Side-chain swaps in a nanobody against a YolD-like protein

The target is a YolD-like family protein from Paenibacillaceae.

Target sequence: MKMMNVAKRPERDESDLEELGDKLGEAKHERSEMLLTVWGKSEVIRGRIVELDANTRKVHVTQFGGEMVKIPFMDIMRAENSGA

Starting nanobody sequence: QVQLQESGGGLVQPGGSLRLSCAASGFTFSKYFMSWVRQAPGEGREWVSYIRKDETYIYYADSVKGRFTIARDNVKNTLYLLMDSLKSDDTAVYYCARATDLAALFGGGGPSTVWGQGTQVTVSS

Predicted complex (target, then binder):
Amino acid sequence: MKMMNVAKRPERDESDLEELGDKLGEAKHERSEMLLTVWGKSEVIRGRIVELDANTRKVHVTQFGGEMVKIPFMDIMRAENSGA
Amino acid sequence: QVQLQESGGGLVQPGGSLRLSCAASGFTFSKYFMSWVRQAPGEGREWVSYIRKDETYIYYADSVKGRFTIARDNVKNTLYLLMDSLKSDDTAVYYCARATDLAALFGGGGPSTVWGQGTQVTVSS
Repeated sequence: MKMMNVAKRPERDESDLEELGDKLGEAKHERSEMLLTVWGKSEVIRGRIVELDANTRKVHVTQFGGEMVKIPFMDIMRAENSGA
Repeated sequence: QVQLQESGGGLVQPGGSLRLSCAASGFTFSKYFMSWVRQAPGEGREWVSYIRKDETYIYYADSVKGRFTIARDNVKNTLYLLMDSLKSDDTAVYYCARATDLAALFGGGGPSTVWGQGTQVTVSS
């Protein structure tokens, strides 16, 4: 029985998703650099939020060096300002 | 009962303007994301704009940026879409939608998303 080779993304409660949306929206408005913990990735993604695209359901992030990545909103498990 | 009622659609010439309204009842309007979604004949839904409960973040699809303005009045429980410089490509049924969070707003929430009946906007010369 090969039952544990792919873990499911944890369920998200509504208050956590609301808080995530608030942080990402504020970060886009303020052009703040964020550290994003993404489901299925071992490395944190660091960058600035360019857009929260409702049509693709992805968050567009510009990384160091100008590379853009598009991350499914539901895969973002944590967002933090990159801070001092 | 949660209800959303759109109004203000109609026939307008290219370059014209319309104001859509969405009257909300049966819930605490100020606690929810609100959006305008449109659907043209034979096409999928397009999220035109959404606005966060406290108005700190607003999204516009690229196709409408600079032409459309979303607004909400949390006292009157009303959502608005001001449409300027209308084009034939804007012809669609426009729906008001309520979502509890971005996952529901992005179309991920099943019964938590509430839709109005829609109002037709037709842009034709």

Every structure and effect on binding here is a model's prediction, presumably a reasonable guess, and none has been measured.

What happens if the binder takes Y50M/Y59T/T100H/L102R? Its Y50 hydrogen-bonds to the backbone of target L52, Y59 lies along target E51 to A54, T100 grazes target E14, and L102 rests on target G21 and F73. Predicted binding is greatly reduced, and the model cannot place the binder reliably. No single swap can take the blame.

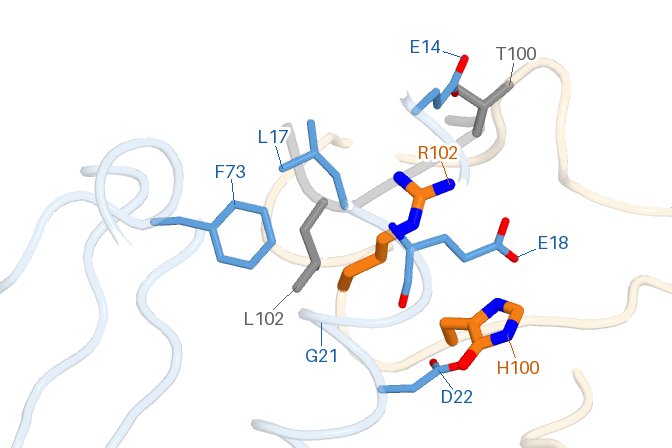
Binder swaps L102R and T100H near target E14, G21 and F73, with old side chains gray, new ones orange and target residues blue. Only one of the repeated predictions is pictured each time, with dashes for its possible hydrogen bonds; the text follows the consensus of the predictions, so the two can differ.

What about Y59V alone? Besides lying along target E51 to A54, this CDR2 tyrosine hydrogen-bonds to target D53 and N55. The swap is predicted to be very harmful, leaving no dependable pose. Valine is probably too short to cover that stretch.

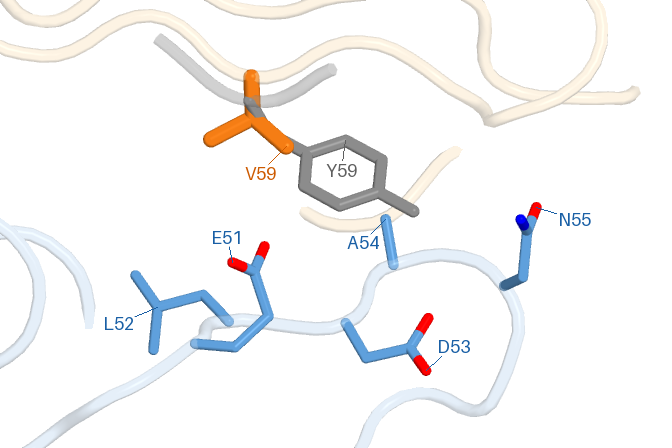
Binder Y59V beside target E51 to N55.

How does Y59M fare, putting a long, flexible side chain where the ring meets those same residues? This variant is far less likely to bind, by the model, and its placement is uncertain. Length and hydrophobicity apparently cannot replace a flat ring.

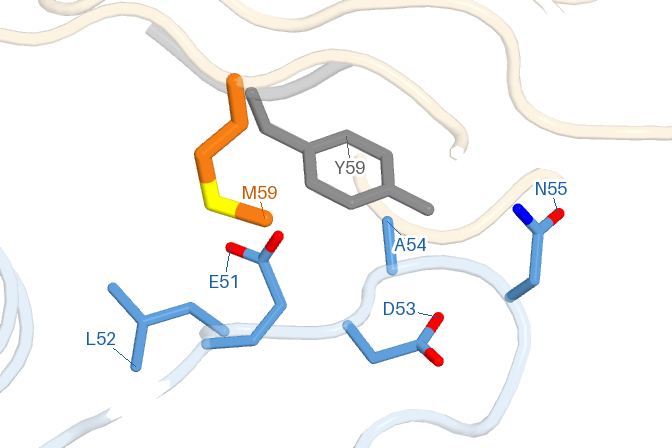
Binder Y59M, laid onto the parent's pose, beside target E51 to N55.

What does R52T/Y59I/G107A do? Along with the tyrosine, it replaces binder R52, salt-bridged to target D22, and G107, which brushes target R57. Predicted binding falls sharply, with no clear docking position. Losing the ring could suffice, given the single swaps at 59.

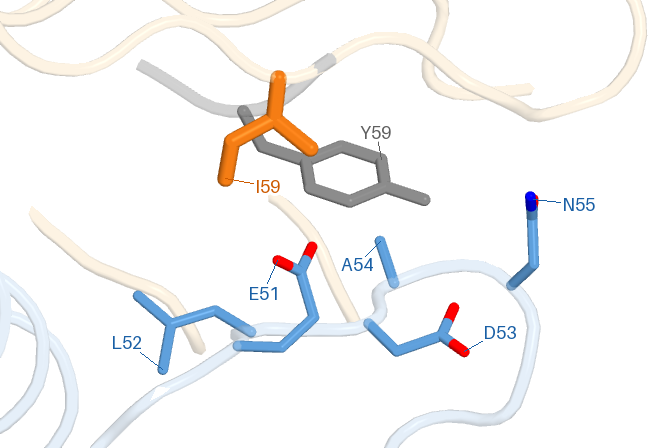
Binder Y59I beside target E51 to N55.

And T56R/F106L/S112K? Binder T56 and S112 have no stable partners, while F106 contacts target L52 to A54, R57 and F73. Predicted binding is improved, and this becomes the parent sequence. Binder R56 pairs with target E26 and E30 and hydrogen-bonds to target H29, K112 pairs with target E14, and L106 keeps target L52 and F73. Salt bridges to target D22 and E18 disappear. The new charge pairs may outweigh those losses, though no swap is isolated.

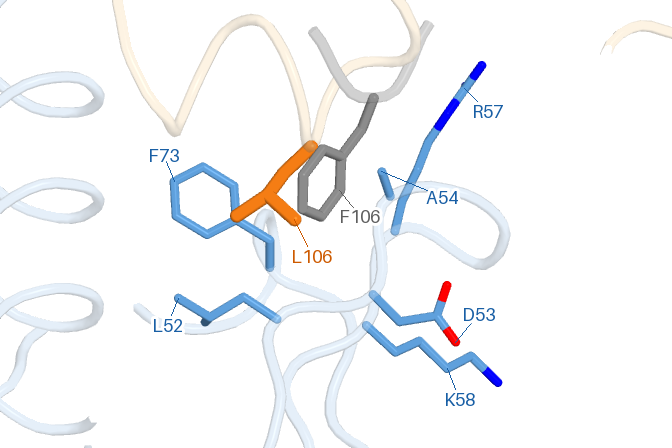
Binder F106L among target L52, A54, R57 and F73.

What would an acid do, in Y59E? The binder's tyrosine now rests on target E51 and D53 and hydrogen-bonds to D53 and N55. The swap is predicted to be harmful, and no reliable complex emerges. Glutamate lacks the ring and may also be repelled by the two target acids.

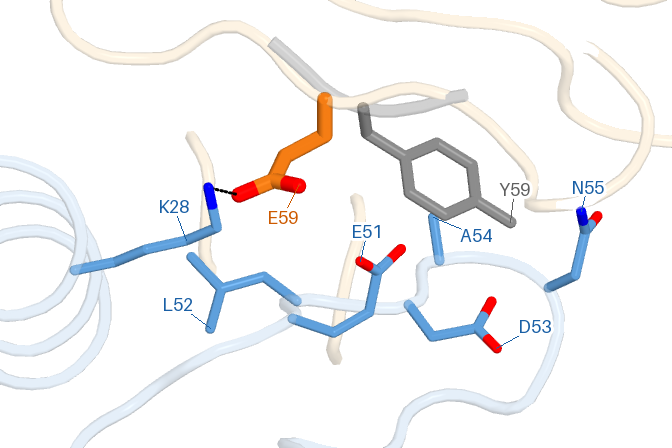
Binder Y59E near target K28, E51 and D53.

Where does Y50D/Y59V/A103K lead? The binder's two tyrosines hold the target stretch from E51 to N55, and its A103 sits against target L17 and F73. By the model, binding becomes much less likely, with no settled pose. Y59V was already damaging alone, so we learn little about the other swaps.

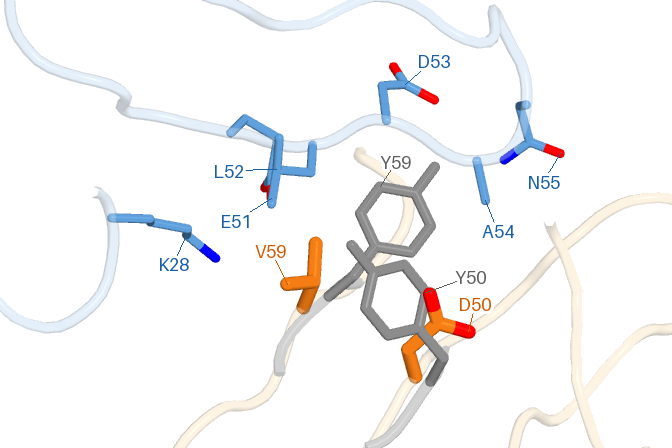
Binder Y59V and Y50D, laid onto the parent's pose, near target E51 to N55.

What should we expect from D101S? This CDR3 aspartate touches target E18, another negative side chain. Predicted binding is greatly improved, and the swap joins the parent sequence. Serine still touches target E18, so relief of charge repulsion is the likely reason. The gain comes even though binder K112 loses its bridge to target E14.

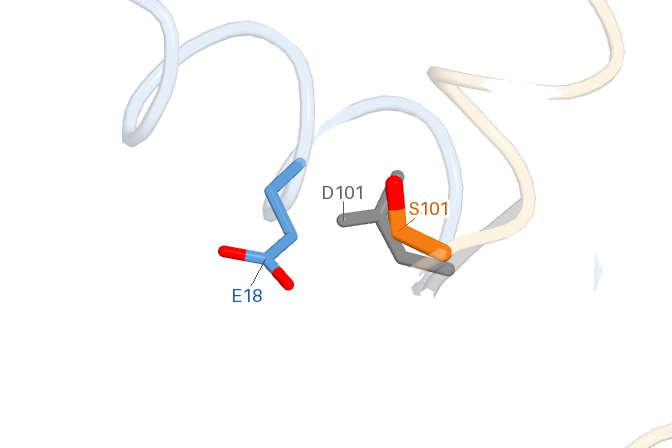
Binder D101S beside target E18.

How about I58F/S101P/L106H? The backbone of binder I58 hydrogen-bonds to target K28, S101 touches target E18, and L106 nestles against target L52 and F73. The combination is predicted to be very harmful, and the pose becomes uncertain. Proline might distort the loop, or histidine might be too polar for that hydrophobic patch.

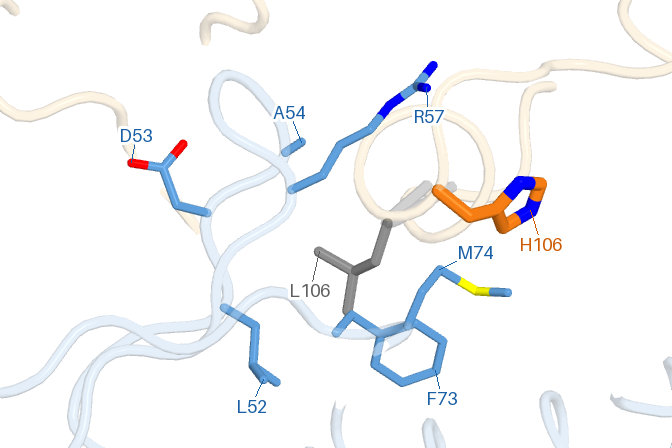
Binder L106H, laid onto the parent's pose, near target L52 and F73.

Does L102V matter? The binder's leucine lies on target G21 and L52. Predicted binding drops steeply. Yet valine keeps both partners, while binder A103 gains target E18 and binder L106 gains target D53 and R57. The contacts do not explain this result.

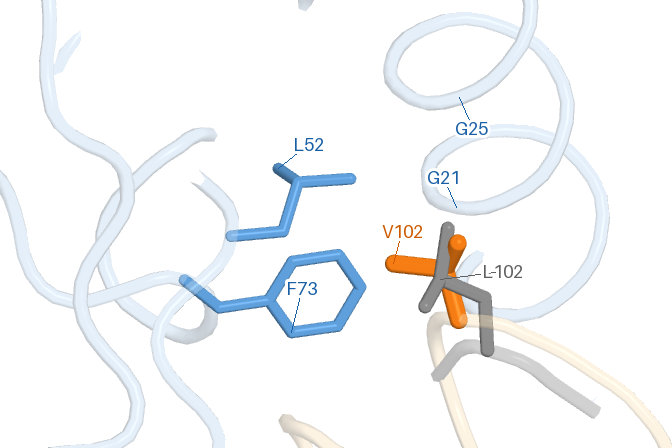
Binder L102V near target G21, L52 and F73.

What comes of Y57L? This binder tyrosine lies over target G25, E26 and H29 and hydrogen-bonds to the E26 backbone. The swap is predicted to be helpful and is carried forward. Leucine settles against target K28 and L52, while binder Y59 regains target A54 and binder L102 leaves target L52. The smaller side chain may fit better between the target's helix and strand.

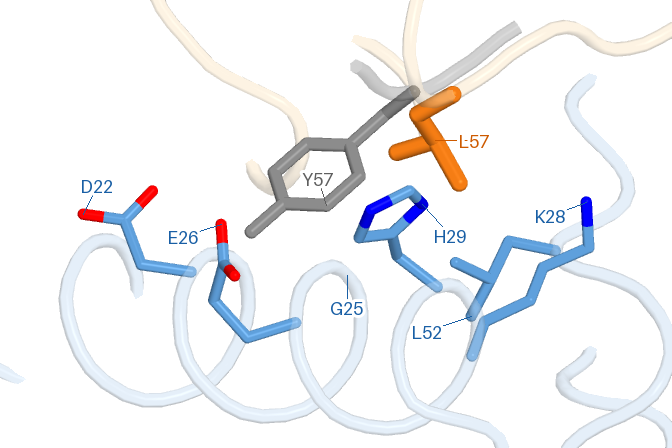
Binder Y57L among target G25, K28, H29 and L52.

What if we make R56S/I58T/L102W/G110Y? Binder R56 holds target H29, I58 has its backbone bond to target K28, L102 meets target G21, and G110 skims target E14. The variant is much less likely to bind, by the model. W102 reaches target G21 and L52, and Y110 target E14 and L17, but binder positions 56 to 58 lose their contacts. The additions in CDR3 seemingly cannot offset a loosened CDR2.

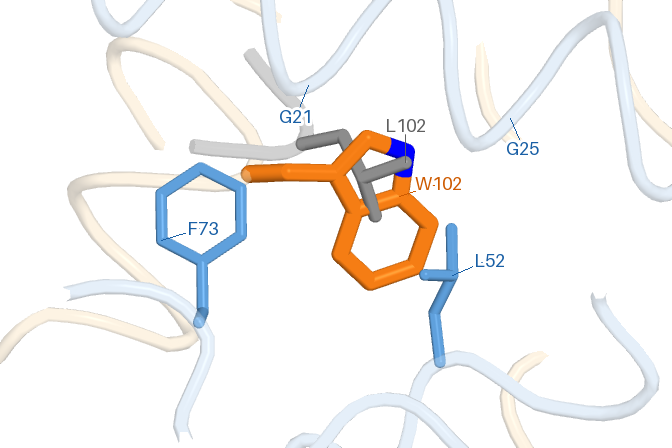
Binder L102W near target G21, L52 and F73.

What does one methyl group do, in G107A? The binder's glycine only brushes target R57 and M74. Predicted binding is reduced. Alanine makes the same glancing contacts, and binder K112 even recovers its bridge to target E14, so the interface offers no clear cause.

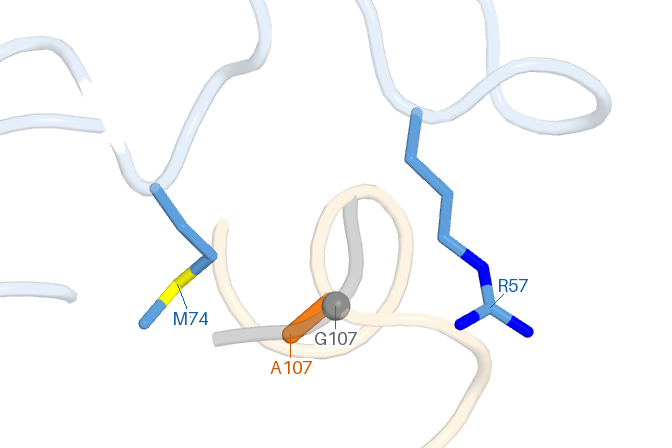
Binder G107A near target R57 and M74.

And K112G, when this binder lysine has no lasting partner in the parent sequence? The swap is predicted to be harmful. Glycine makes no stable contact either. Perhaps the positive charge attracts the acidic target from a distance, or glycine makes the loop too flexible.

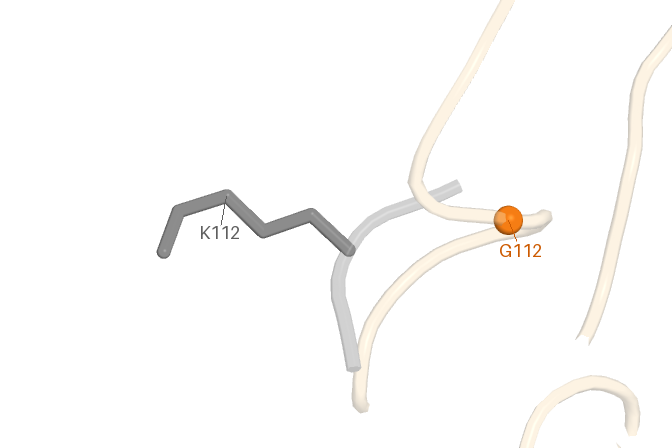
Binder K112G, with the old binder laid onto the new pose and no target residue close enough to draw.

How does Y50L/R56H/A103R/G107Y turn out? Binder Y50 engages target L52 and A54, R56 target H29, and A103 target L17 and F73, while G107 grazes target R57 and M74. Predicted binding is severely reduced, with no trustworthy pose. A lost hydrogen bond at 50 or crowding at 103 and 107 could each contribute.

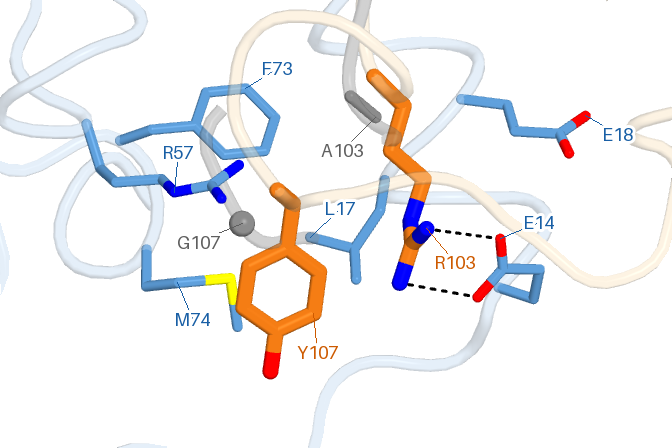
Binder A103R and G107Y near target L17, R57, F73 and M74.

What if Y59F removes only the hydroxyl? The binder's tyrosine covers target E51, D53 and A54 and hydrogen-bonds to D53 and N55. Predicted binding is essentially unchanged, and the parent sequence keeps tyrosine. Phenylalanine preserves the packing without the hydrogen bonds, suggesting that the ring is what valine, methionine and glutamate were missing.

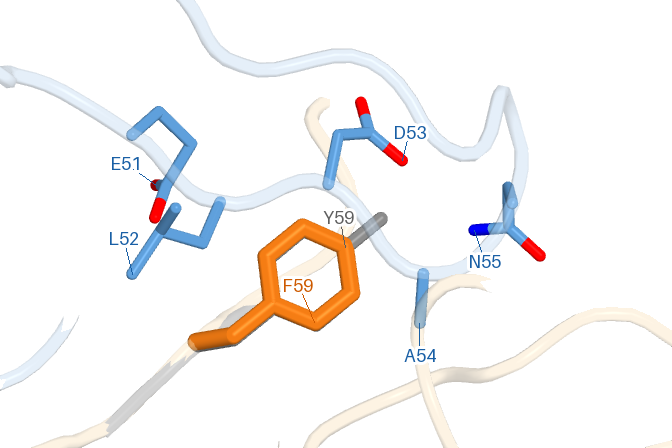
Binder Y59F beside target E51 to N55.

What follows from R52S/T100K/L105I/G107A? Binder R52 now pairs with target E26, T100 has no regular partner, L105 skims target A54 and R57, and G107 skims target R57 and M74. This variant is more likely to bind, by the model, and becomes the parent sequence. S52 gives up the salt bridge, but K100 bridges to target E14 and E18, and I105 rests on target A54. A107 still makes only light contact. Since G107A alone was unfavorable, the gain plausibly comes from the other swaps, perhaps the lysine.

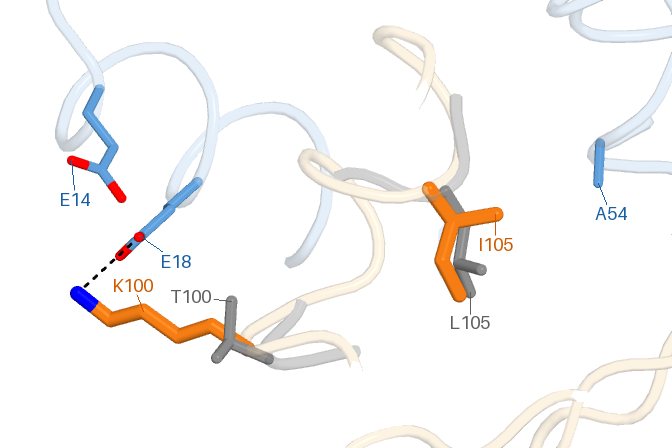
Binder T100K and L105I near target E14, E18 and A54.

What is the effect of R56I/A99S/K100A? Binder R56 engages target H29 and E30, A99 has no stable contact, and K100 pairs with target E14 and E18. The set is predicted to be about harmless and is not kept. I56 still leans on target H29, while S99 and A100 find no partner. The lost salt bridges may be worth little, as is common on exposed surfaces, or the swaps may offset one another.

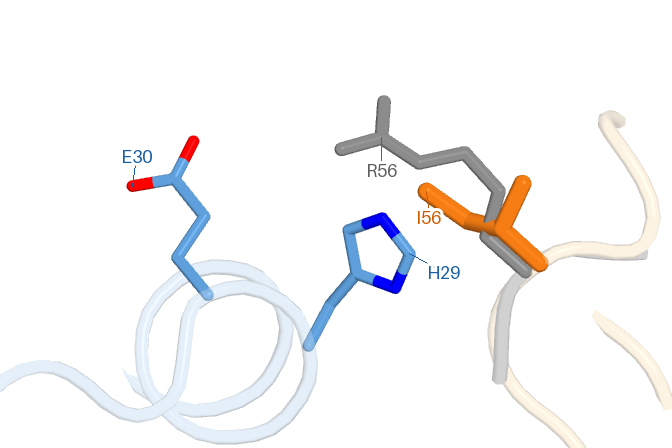
Binder R56I near target H29 and E30.

Does A104I make a difference, where the binder's alanine has no consistent contact? Predicted binding stays about the same, and the parent sequence stands. Isoleucine finds no partner either, which probably explains why. Elsewhere, binder K100 loses its bridge to target E14 and its packing against target E18, while binder K112 settles against E14.

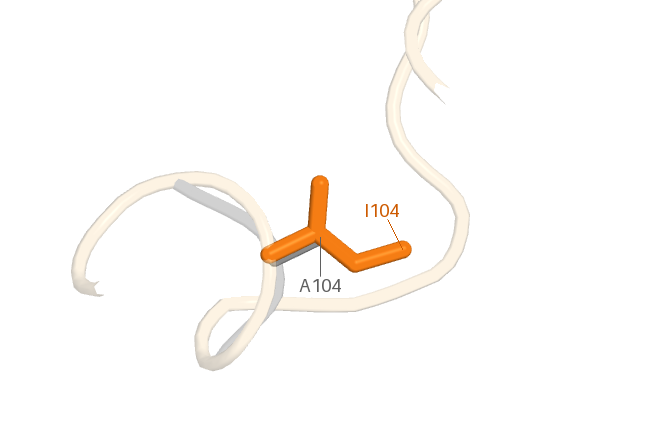
Binder A104I, with no target residue close enough to draw.

The best design therefore carries R52S/T56R/Y57L/T100K/D101S/L105I/F106L/G107A/S112K. By the model, it is far more likely to bind than the start, and its interface is predicted with confidence.

Final sequence: QVQLQESGGGLVQPGGSLRLSCAASGFTFSKYFMSWVRQAPGEGREWVSYISKDERLIYYADSVKGRFTIARDNVKNTLYLLMDSLKSDDTAVYYCARAKSLAAILAGGGPKTVWGQGTQVTVSS

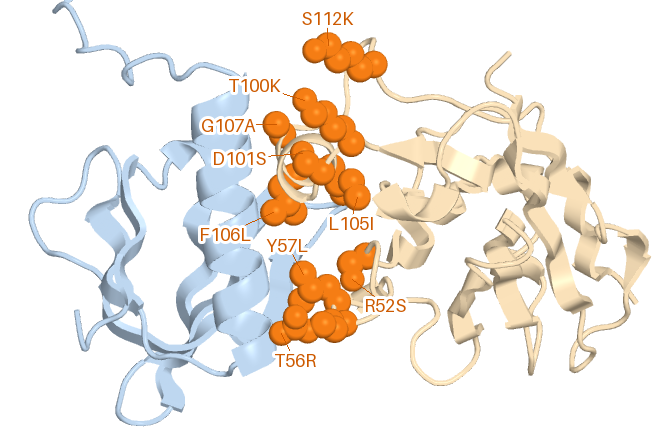
The final complex, with the target pale blue, the binder pale orange and side chains that differ from the start as orange spheres.

So what does this target want? The predictions favor an aromatic ring at binder position 59, tyrosine or phenylalanine, against target E51, D53 and A54. Binder W47, Y50 and K65 hold the same strand and loop, though none was changed alone. They also favor leucine at binder 57, against target G25 and K28, and leucine over valine at 102, for unclear reasons. Binder A103 and L106 cover the hydrophobic target residues L17, L52 and F73, with I105 on target A54.

Near target E14 and E18, the predictions favor a neutral serine at binder 101 and lysine at 112, while the charges of binder R56 and K100 fit but appear dispensable. They argue against an acid at 101 and a nonaromatic residue at 59. More tentatively, because those swaps came in groups, they discourage replacing binder Y50, stripping the contacts of 56 to 58, or putting charged or polar side chains at 103 and 106.